The target is a MarR family transcriptional regulator from Brevundimonas.

Target sequence: MVKLTDTPQNSRNADPNAAVLKSMRRIAQAIEVRSREIARTSGLTIPQLIVMQSIRTLGQVTTQAVSREASMSPATVVAVMDKLEAKGLIERYRSEVDRRVVHTRLTPSGQAALGQAPGLLSRGFEDAFAALPPDRRDVLLDAMADLAEMMTAHMATPRTD

Starting binder: MSAEDELLEAFAAIFEELAERLRRRIRRSGGRRTREVDDLEDYVAWYDDIAERLLERLRRRRR

Predicted complex (target, then binder):
Amino acid sequence: MVKLTDTPQNSRNADPNAAVLKSMRRIAQAIEVRSREIARTSGLTIPQLIVMQSIRTLGQVTTQAVSREASMSPATVVAVMDKLEAKGLIERYRSEVDRRVVHTRLTPSGQAALGQAPGLLSRGFEDAFAALPPDRRDVLLDAMADLAEMMTAHMATPRTD
Amino acid sequence: MSAEDELLEAFAAIFEELAERLRRRIRRSGGRRTREVDDLEDYVAWYDDIAERLLERLRRRRR
Repeated sequence: MVKLTDTPQNSRNADPNAAVLKSMRRIAQAIEVRSREIARTSGLTIPQLIVMQSIRTLGQVTTQAVSREASMSPATVVAVMDKLEAKGLIERYRSEVDRRVVHTRLTPSGQAALGQAPGLLSRGFEDAFAALPPDRRDVLLDAMADLAEMMTAHMATPRTD
Repeated sequence: MSAEDELLEAFAAIFEELAERLRRRIRRSGGRRTREVDDLEDYVAWYDDIAERLLERLRRRRR
């Protein structure tokens, strides 16, 4: 049973943890809205685009390399790669150096699809962010990096078996 | 217990709730494999992954 607080109803300024969580919910909602636009214009999902961008950035890549670059678990990366392969946007092949290793690359269709896809962030966001004073933008970048580190602190040293 | 632990639990709950909302939409499709269902599955996996990372961090803090 959840214990009710004795405090009176507060403004958001008096409860900064609640304000952070409300902002996170609003950001998640905005991502959902953006995802529909990306699907409508490209036929892709945001996780699919992230994985494709990671493959393009890294070149000849393993699943673990994509997992680190995209900040996704290997299992999630494999599930997304299976769908991309079924769409003909990536292909898997064995490494020439070590044939036990499977590499992934974009197909020509994948390169074209990624090149035509809309950005992960809307133009409205990009314009608003670019219009901020540089010192304000630096504060936001630092805050987002700190939050990301809080959420993913174990990524640099995964210890799960 | 600690304010950080409560925040981590709350963040994980946000992503678990998002994933569950999408699972309900998938269930309402009645088992049909549409493009929308396939897309929703990507987001469910992504949100579950985020939630699990947060819960794993919480488990490490409680030792």

All structures and binding changes here are computed predictions, not measurements.

## Candidate 1

Q: The binder's Asp39 rests against the target's Thr45. What happens to predicted binding in the D39N variant?

A: It likely stays put. Asn39 keeps the contact, so the charge seems dispensable.

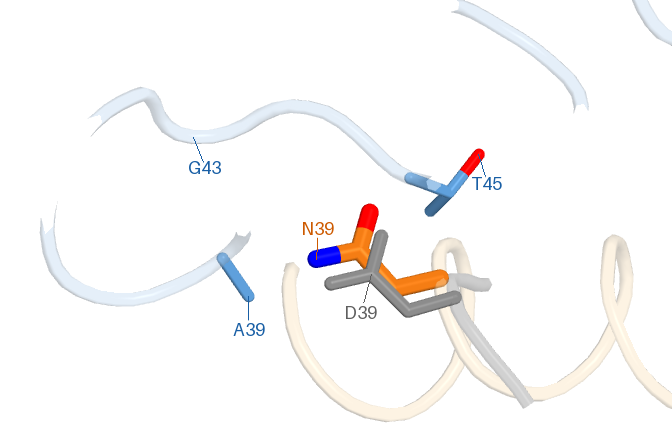
D39N near target Ala39, Gly43 and Thr45, with the old side chain gray, the new one orange and target residues blue. These views use one predicted model apiece and draw its polar contacts as dashes; the text follows the consensus of the predictions, so the two can differ.

## Candidate 2

Q: Asp49, in the binder's second helix, hydrogen bonds to the side chain and backbone of target Ser73. How does predicted binding shift, if at all, with D49Y?

A: It shifts downward. Tyr49 lies against target Ser71, Met72 and Ser73 without either hydrogen bond, and the salt bridge from binder Glu41 to target Lys83 disappears. Bulk apparently cannot replace these polar contacts.

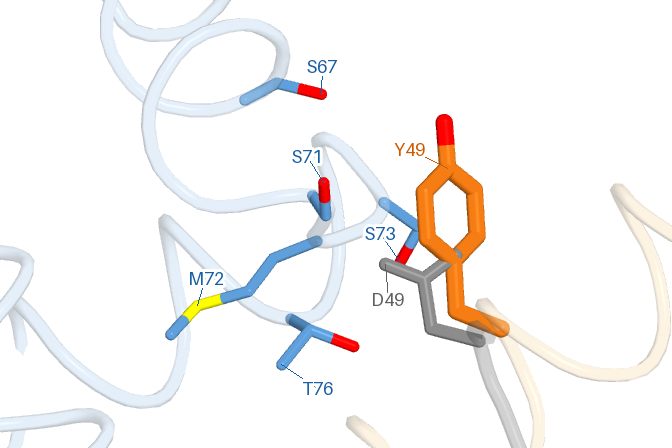
D49Y beside target Ser71, Met72 and Ser73.

## Candidate 3

Q: Leu22, in the binder's first helix, has no lasting target contact. Would L22R bind any differently from the parent sequence?

A: Yes, more strongly, by prediction. Arg22 forms a salt bridge with target Glu32, which binder Leu18 now touches too. The added charge pairing probably explains the gain. L22R is carried forward.

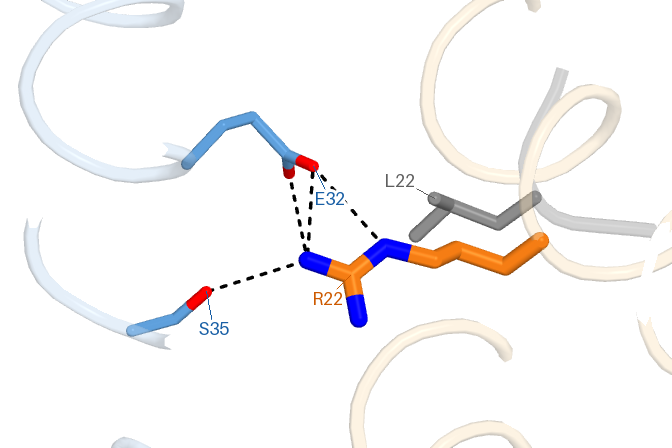
L22R with target Glu32 and Ser35.

## Candidate 4

Q: The binder's Glu9 makes no consistent contact with the target. Is there any predicted benefit from E9I?

A: No benefit, no harm. Ile9 also stays clear, which presumably explains the tolerance.

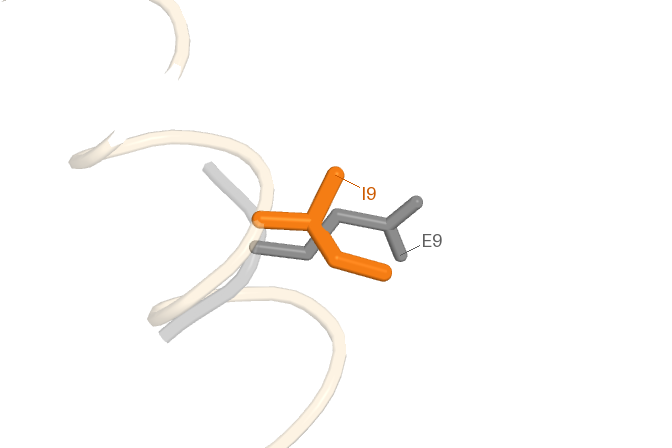
E9I, with no target residue close enough to draw.

## Candidate 5

Q: The binder's Tyr43 nestles against target Ser35, Thr45, Ile46 and Pro47 and hydrogen bonds to the Ile46 backbone. Is predicted binding lower or higher after Y43F?

A: Much lower. Phe43 touches the same residues but has no hydroxyl to make the hydrogen bond, suggesting that this bond is an important anchor.

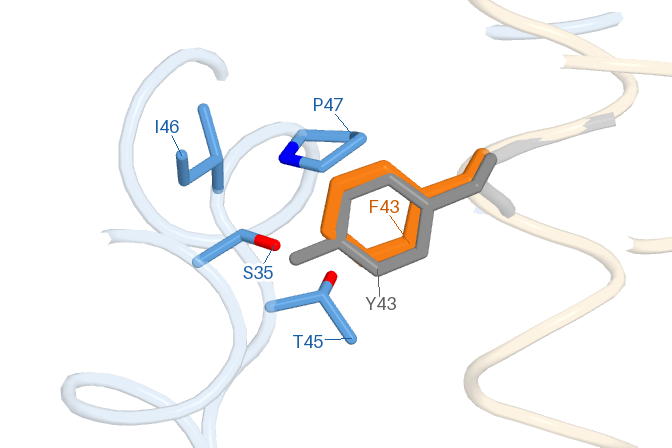
Y43F among target Ser35, Thr45, Ile46 and Pro47.

## Candidate 6

Q: With binder Asp49 still hydrogen bonded to target Ser73, what happens to predicted binding in the D49T variant?

A: It likely goes down. Thr49 only leans on target Met72, and the salt bridge from binder Glu41 to target Lys83 is lost. A short, branched alcohol seems a poor substitute for the carboxylate.

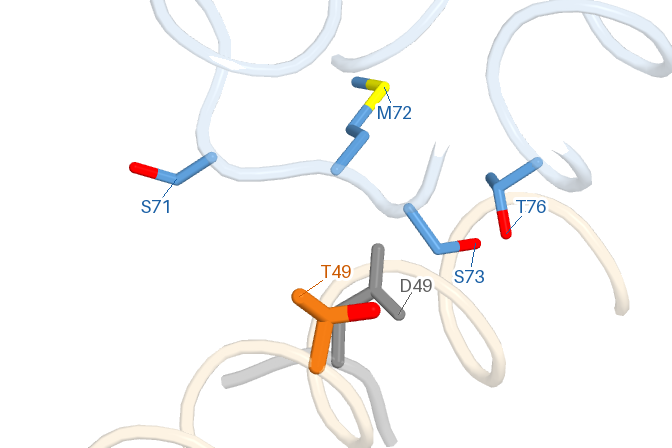
D49T near target Met72, Ser73 and Thr76.

## Candidate 7

Q: Ala10, in the binder's first helix, sits against target Leu21. How does predicted binding shift, if at all, with A10I?

A: It shifts sharply downward. Ile10 reaches target Val20 as well as Leu21, but binder Phe11 loses Leu21 and binder Leu8 loses target Met151. The larger side chain may crowd the helix out of position.

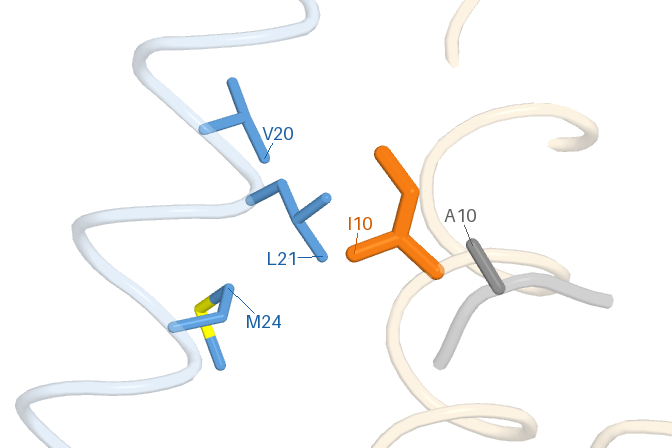
A10I facing target Val20, Leu21 and Met24.

## Candidate 8

Q: The binder's Tyr43 combines ring packing with a hydrogen bond to the target's Ile46 backbone. Would Y43H bind any differently from the parent sequence?

A: Yes, far more weakly in the model. His43 retains only target Thr45 and Pro47. Although polar, it is probably too short to make tyrosine's hydrogen bond.

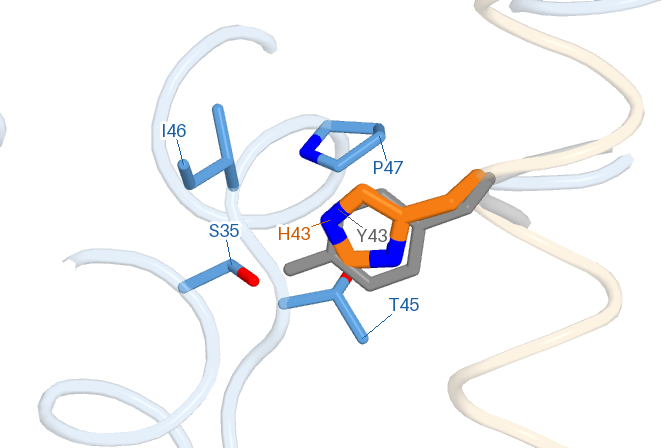
Y43H with target Ser35, Thr45, Ile46 and Pro47.

## Candidate 9

Q: The methyl group of binder Ala10 meets target Leu21. Is there any benefit from A10G?

A: Yes, a predicted benefit. Gly10 just grazes Leu21, while binder Glu6 and the backbone of binder Ala3 gain hydrogen bonds to target Asn17. Glycine usually destabilizes helices, but here it may let this one settle closer, consistent with isoleucine's poor showing. A10G joins the parent sequence.

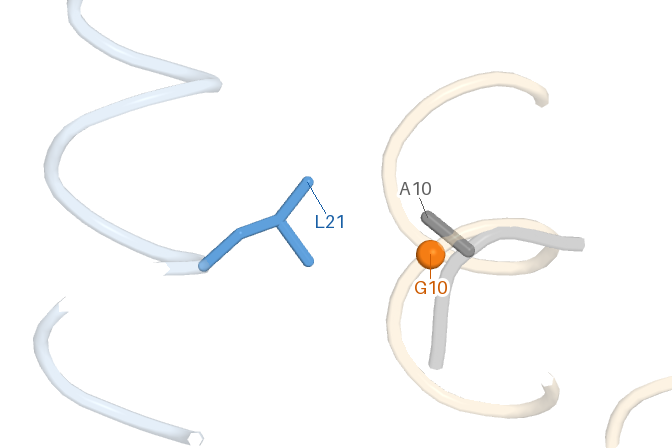
A10G opposite target Leu21.

## Candidate 10

Q: Binder Asp39 touches target Thr45, while binder Arg57 contacts target His154 and hydrogen bonds to the Met150 backbone. Is predicted binding lower or higher after D39A+R57F?

A: Lower. Ala39 scarcely reaches Thr45, and Phe57 keeps His154 but loses the hydrogen bond. Hydrogen bonds from binder Glu6 and Arg22 to target Asn17 and Ser35, respectively, also vanish. Either mutation, or both, could be responsible.

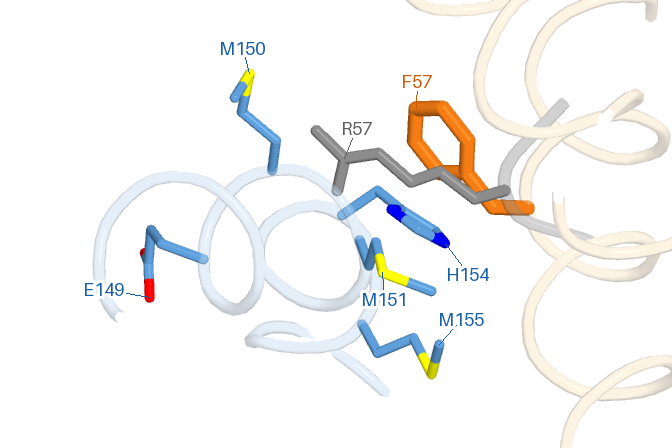
R57F near target Met150, Met151 and His154.

## Candidate 11

Q: The binder's Glu56 has no persistent partner on the target. What happens to predicted binding in the E56D variant?

A: It likely stays put. Asp56 keeps the charge and finds no partner either.

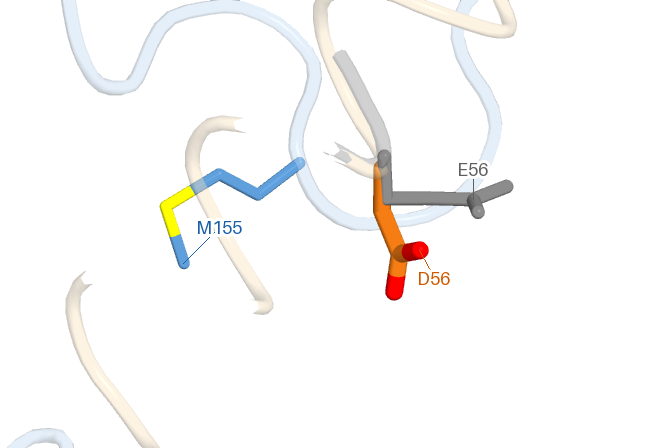
E56D near target Met155.

## Candidate 12

Q: Binder Asp49 now hydrogen bonds to target Thr76 as well as Ser73. How does predicted binding shift, if at all, with D49S?

A: It shifts downward. Ser49 keeps only the bond to the Ser73 backbone. Like tyrosine and threonine, it seems unable to match a carboxylate that accepts several hydrogen bonds at once.

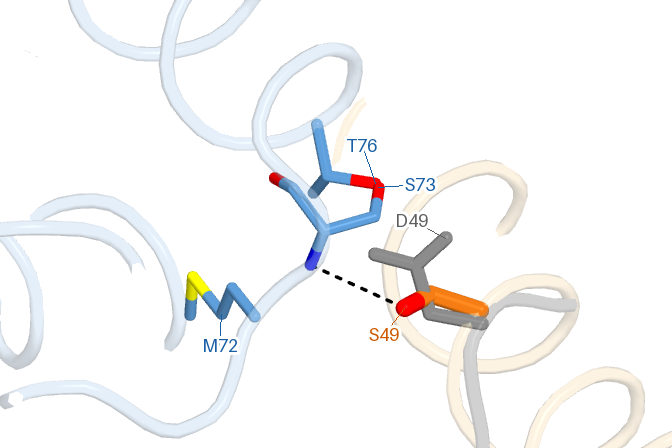
D49S beside target Met72, Ser73 and Thr76.

## Candidate 13

Q: The binder's Glu4 only brushes target Met150. Would E4L bind any differently from the parent sequence?

A: No, essentially no differently in the prediction. Leu4 is just as peripheral, so its hydrophobic surface probably goes unused.

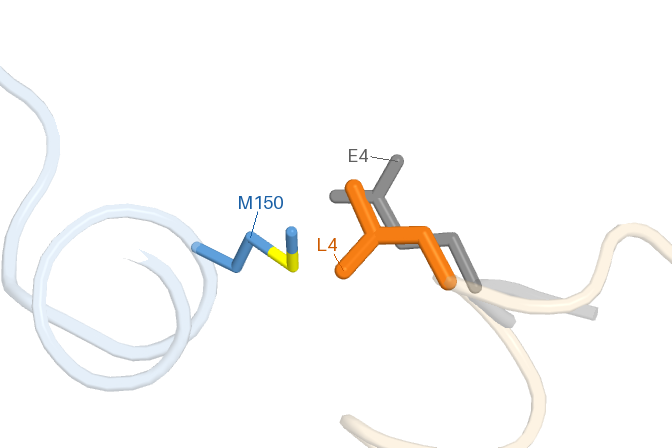
E4L near target Met150.

## Candidate 14

Q: Leu54, in the binder's second helix, presses against target Met151. Is there any predicted benefit from L54R?

A: None. It is a major liability. The model cannot place this binder reliably, so its contacts are unknown. A plausible cause is the cost of burying a charge in a hydrophobic patch.

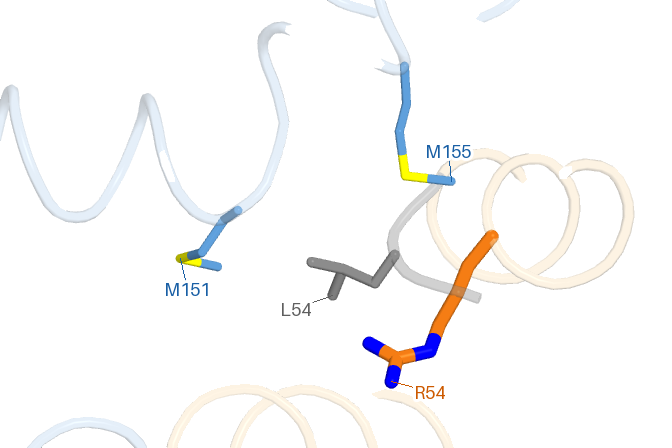
L54R laid onto the earlier design's pose, near target Met151 and Met155.

## Candidate 15

Q: The backbone of binder Asp38 hydrogen bonds to target Lys83, and binder Leu54 contacts target Met151. Is predicted binding lower or higher after D38S+L54M?

A: Higher. Ser38 keeps the backbone bond and adds another to Lys83, while Met54 preserves the nonpolar contact with Met151. Binder Ala45 and Trp46 also pick up target Thr76 and Ile31, respectively. The extra bond or methionine's flexible fit may help, but their effects cannot be separated. Both mutations are carried forward.

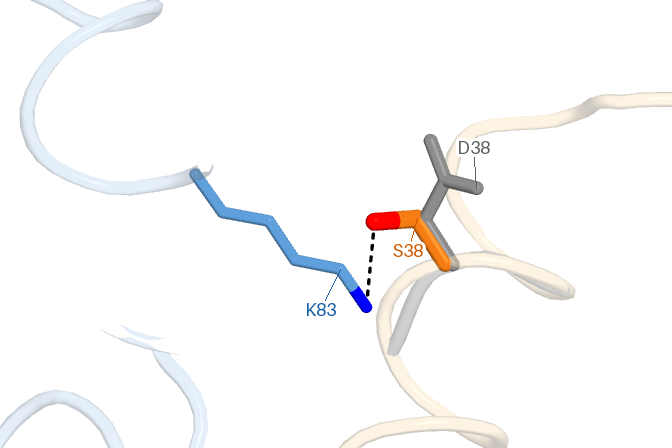
D38S beside target Lys83.

## Candidate 16

Q: The binder's Glu36 lacks any stable target contact. What happens to predicted binding in the E36A variant?

A: It likely stays put. Ala36 also makes none, so the position appears to lie outside the interface.

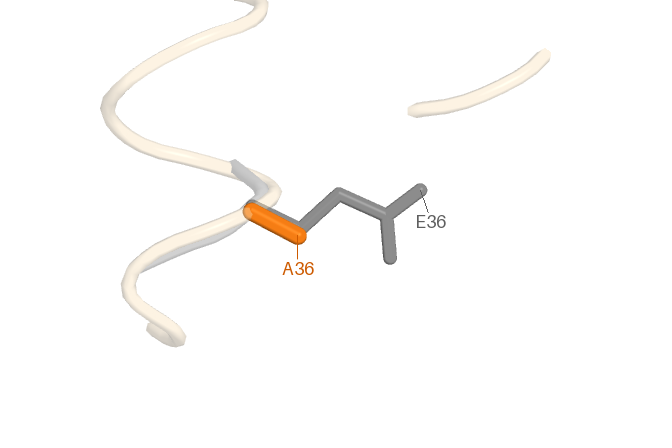
E36A, with no target residue within drawing range.

## Candidate 17

Q: Binder Arg57 now hydrogen bonds to the backbones of target Glu149, Met150 and Thr152 and touches Ala153. How does predicted binding shift, if at all, with R57E?

A: It doesn't shift appreciably. Glu57 loses those bonds and merely skims target Met150, Ala153 and His154. The contacts alone do not explain this tolerance.

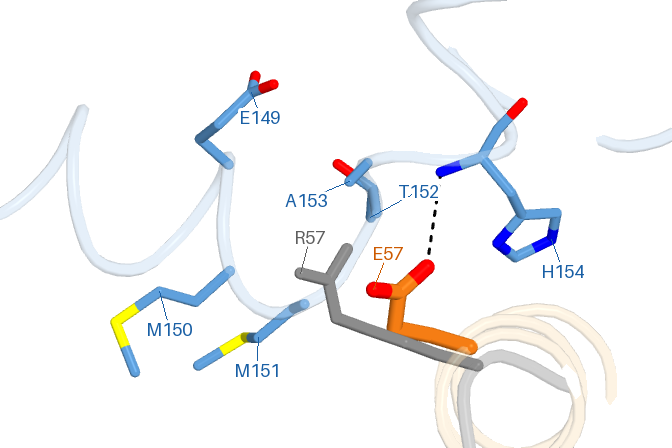
R57E along target Glu149 through His154.

## Candidate 18

Q: Given those same backbone hydrogen bonds from binder Arg57, would R57H bind any differently from the parent sequence?

A: No, predicted binding is essentially unchanged. His57 keeps the bond to target Met150 and lies against Met151, Thr152 and Ala153. Together with R57E, this suggests that arginine's network adds little net strength.

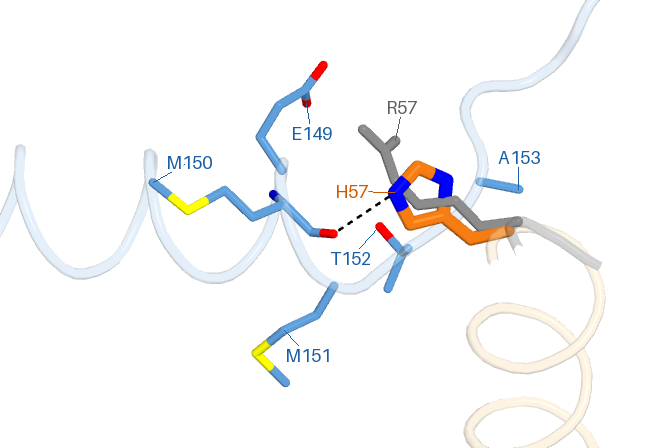
R57H along target Glu149 through Ala153.

## What the predictions favor

The best design is candidate 15, which carries A10G+L22R+D38S+L54M and is predicted to bind far better than the starting binder.

Final binder: MSAEDELLEGFAAIFEELAERRRRRIRRSGGRRTREVSDLEDYVAWYDDIAERMLERLRRRRR

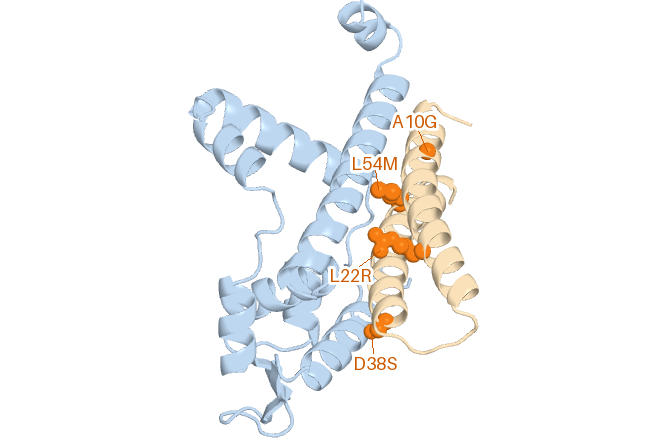
The final complex, with the target pale blue, the binder pale orange and side chains that differ from the start as orange spheres.

On the binder's first helix, the predictions favor glycine at position 10, opposite target Leu21, and arginine at 22, paired with target Glu32. Binder Leu7, Phe11, Ile14 and Phe15 cover the hydrophobic surface around target Leu21 and Met24, though none was varied.

On the second helix, they favor tyrosine at 43, whose hydroxyl reaches the target's Ile46 backbone, and aspartate at 49, bonded to target Ser73 and Thr76. Position 54 suits a nonpolar side chain against target Met151, with methionine favored in combination with serine at 38. Also unvaried, binder Trp46 settles among target Ile31, Ile46, Pro47, Ile50 and Met72, while binder Glu41 and Asp42 pair with target Lys83.

Binder positions 4, 9, 36 and 56 tolerate the changes tried, as do 39 and 57 when mutated singly. The predictions argue against bulk at 10, arginine at 54, the D39A+R57F pair, and replacements that sacrifice the hydrogen bonds of Tyr43 or Asp49.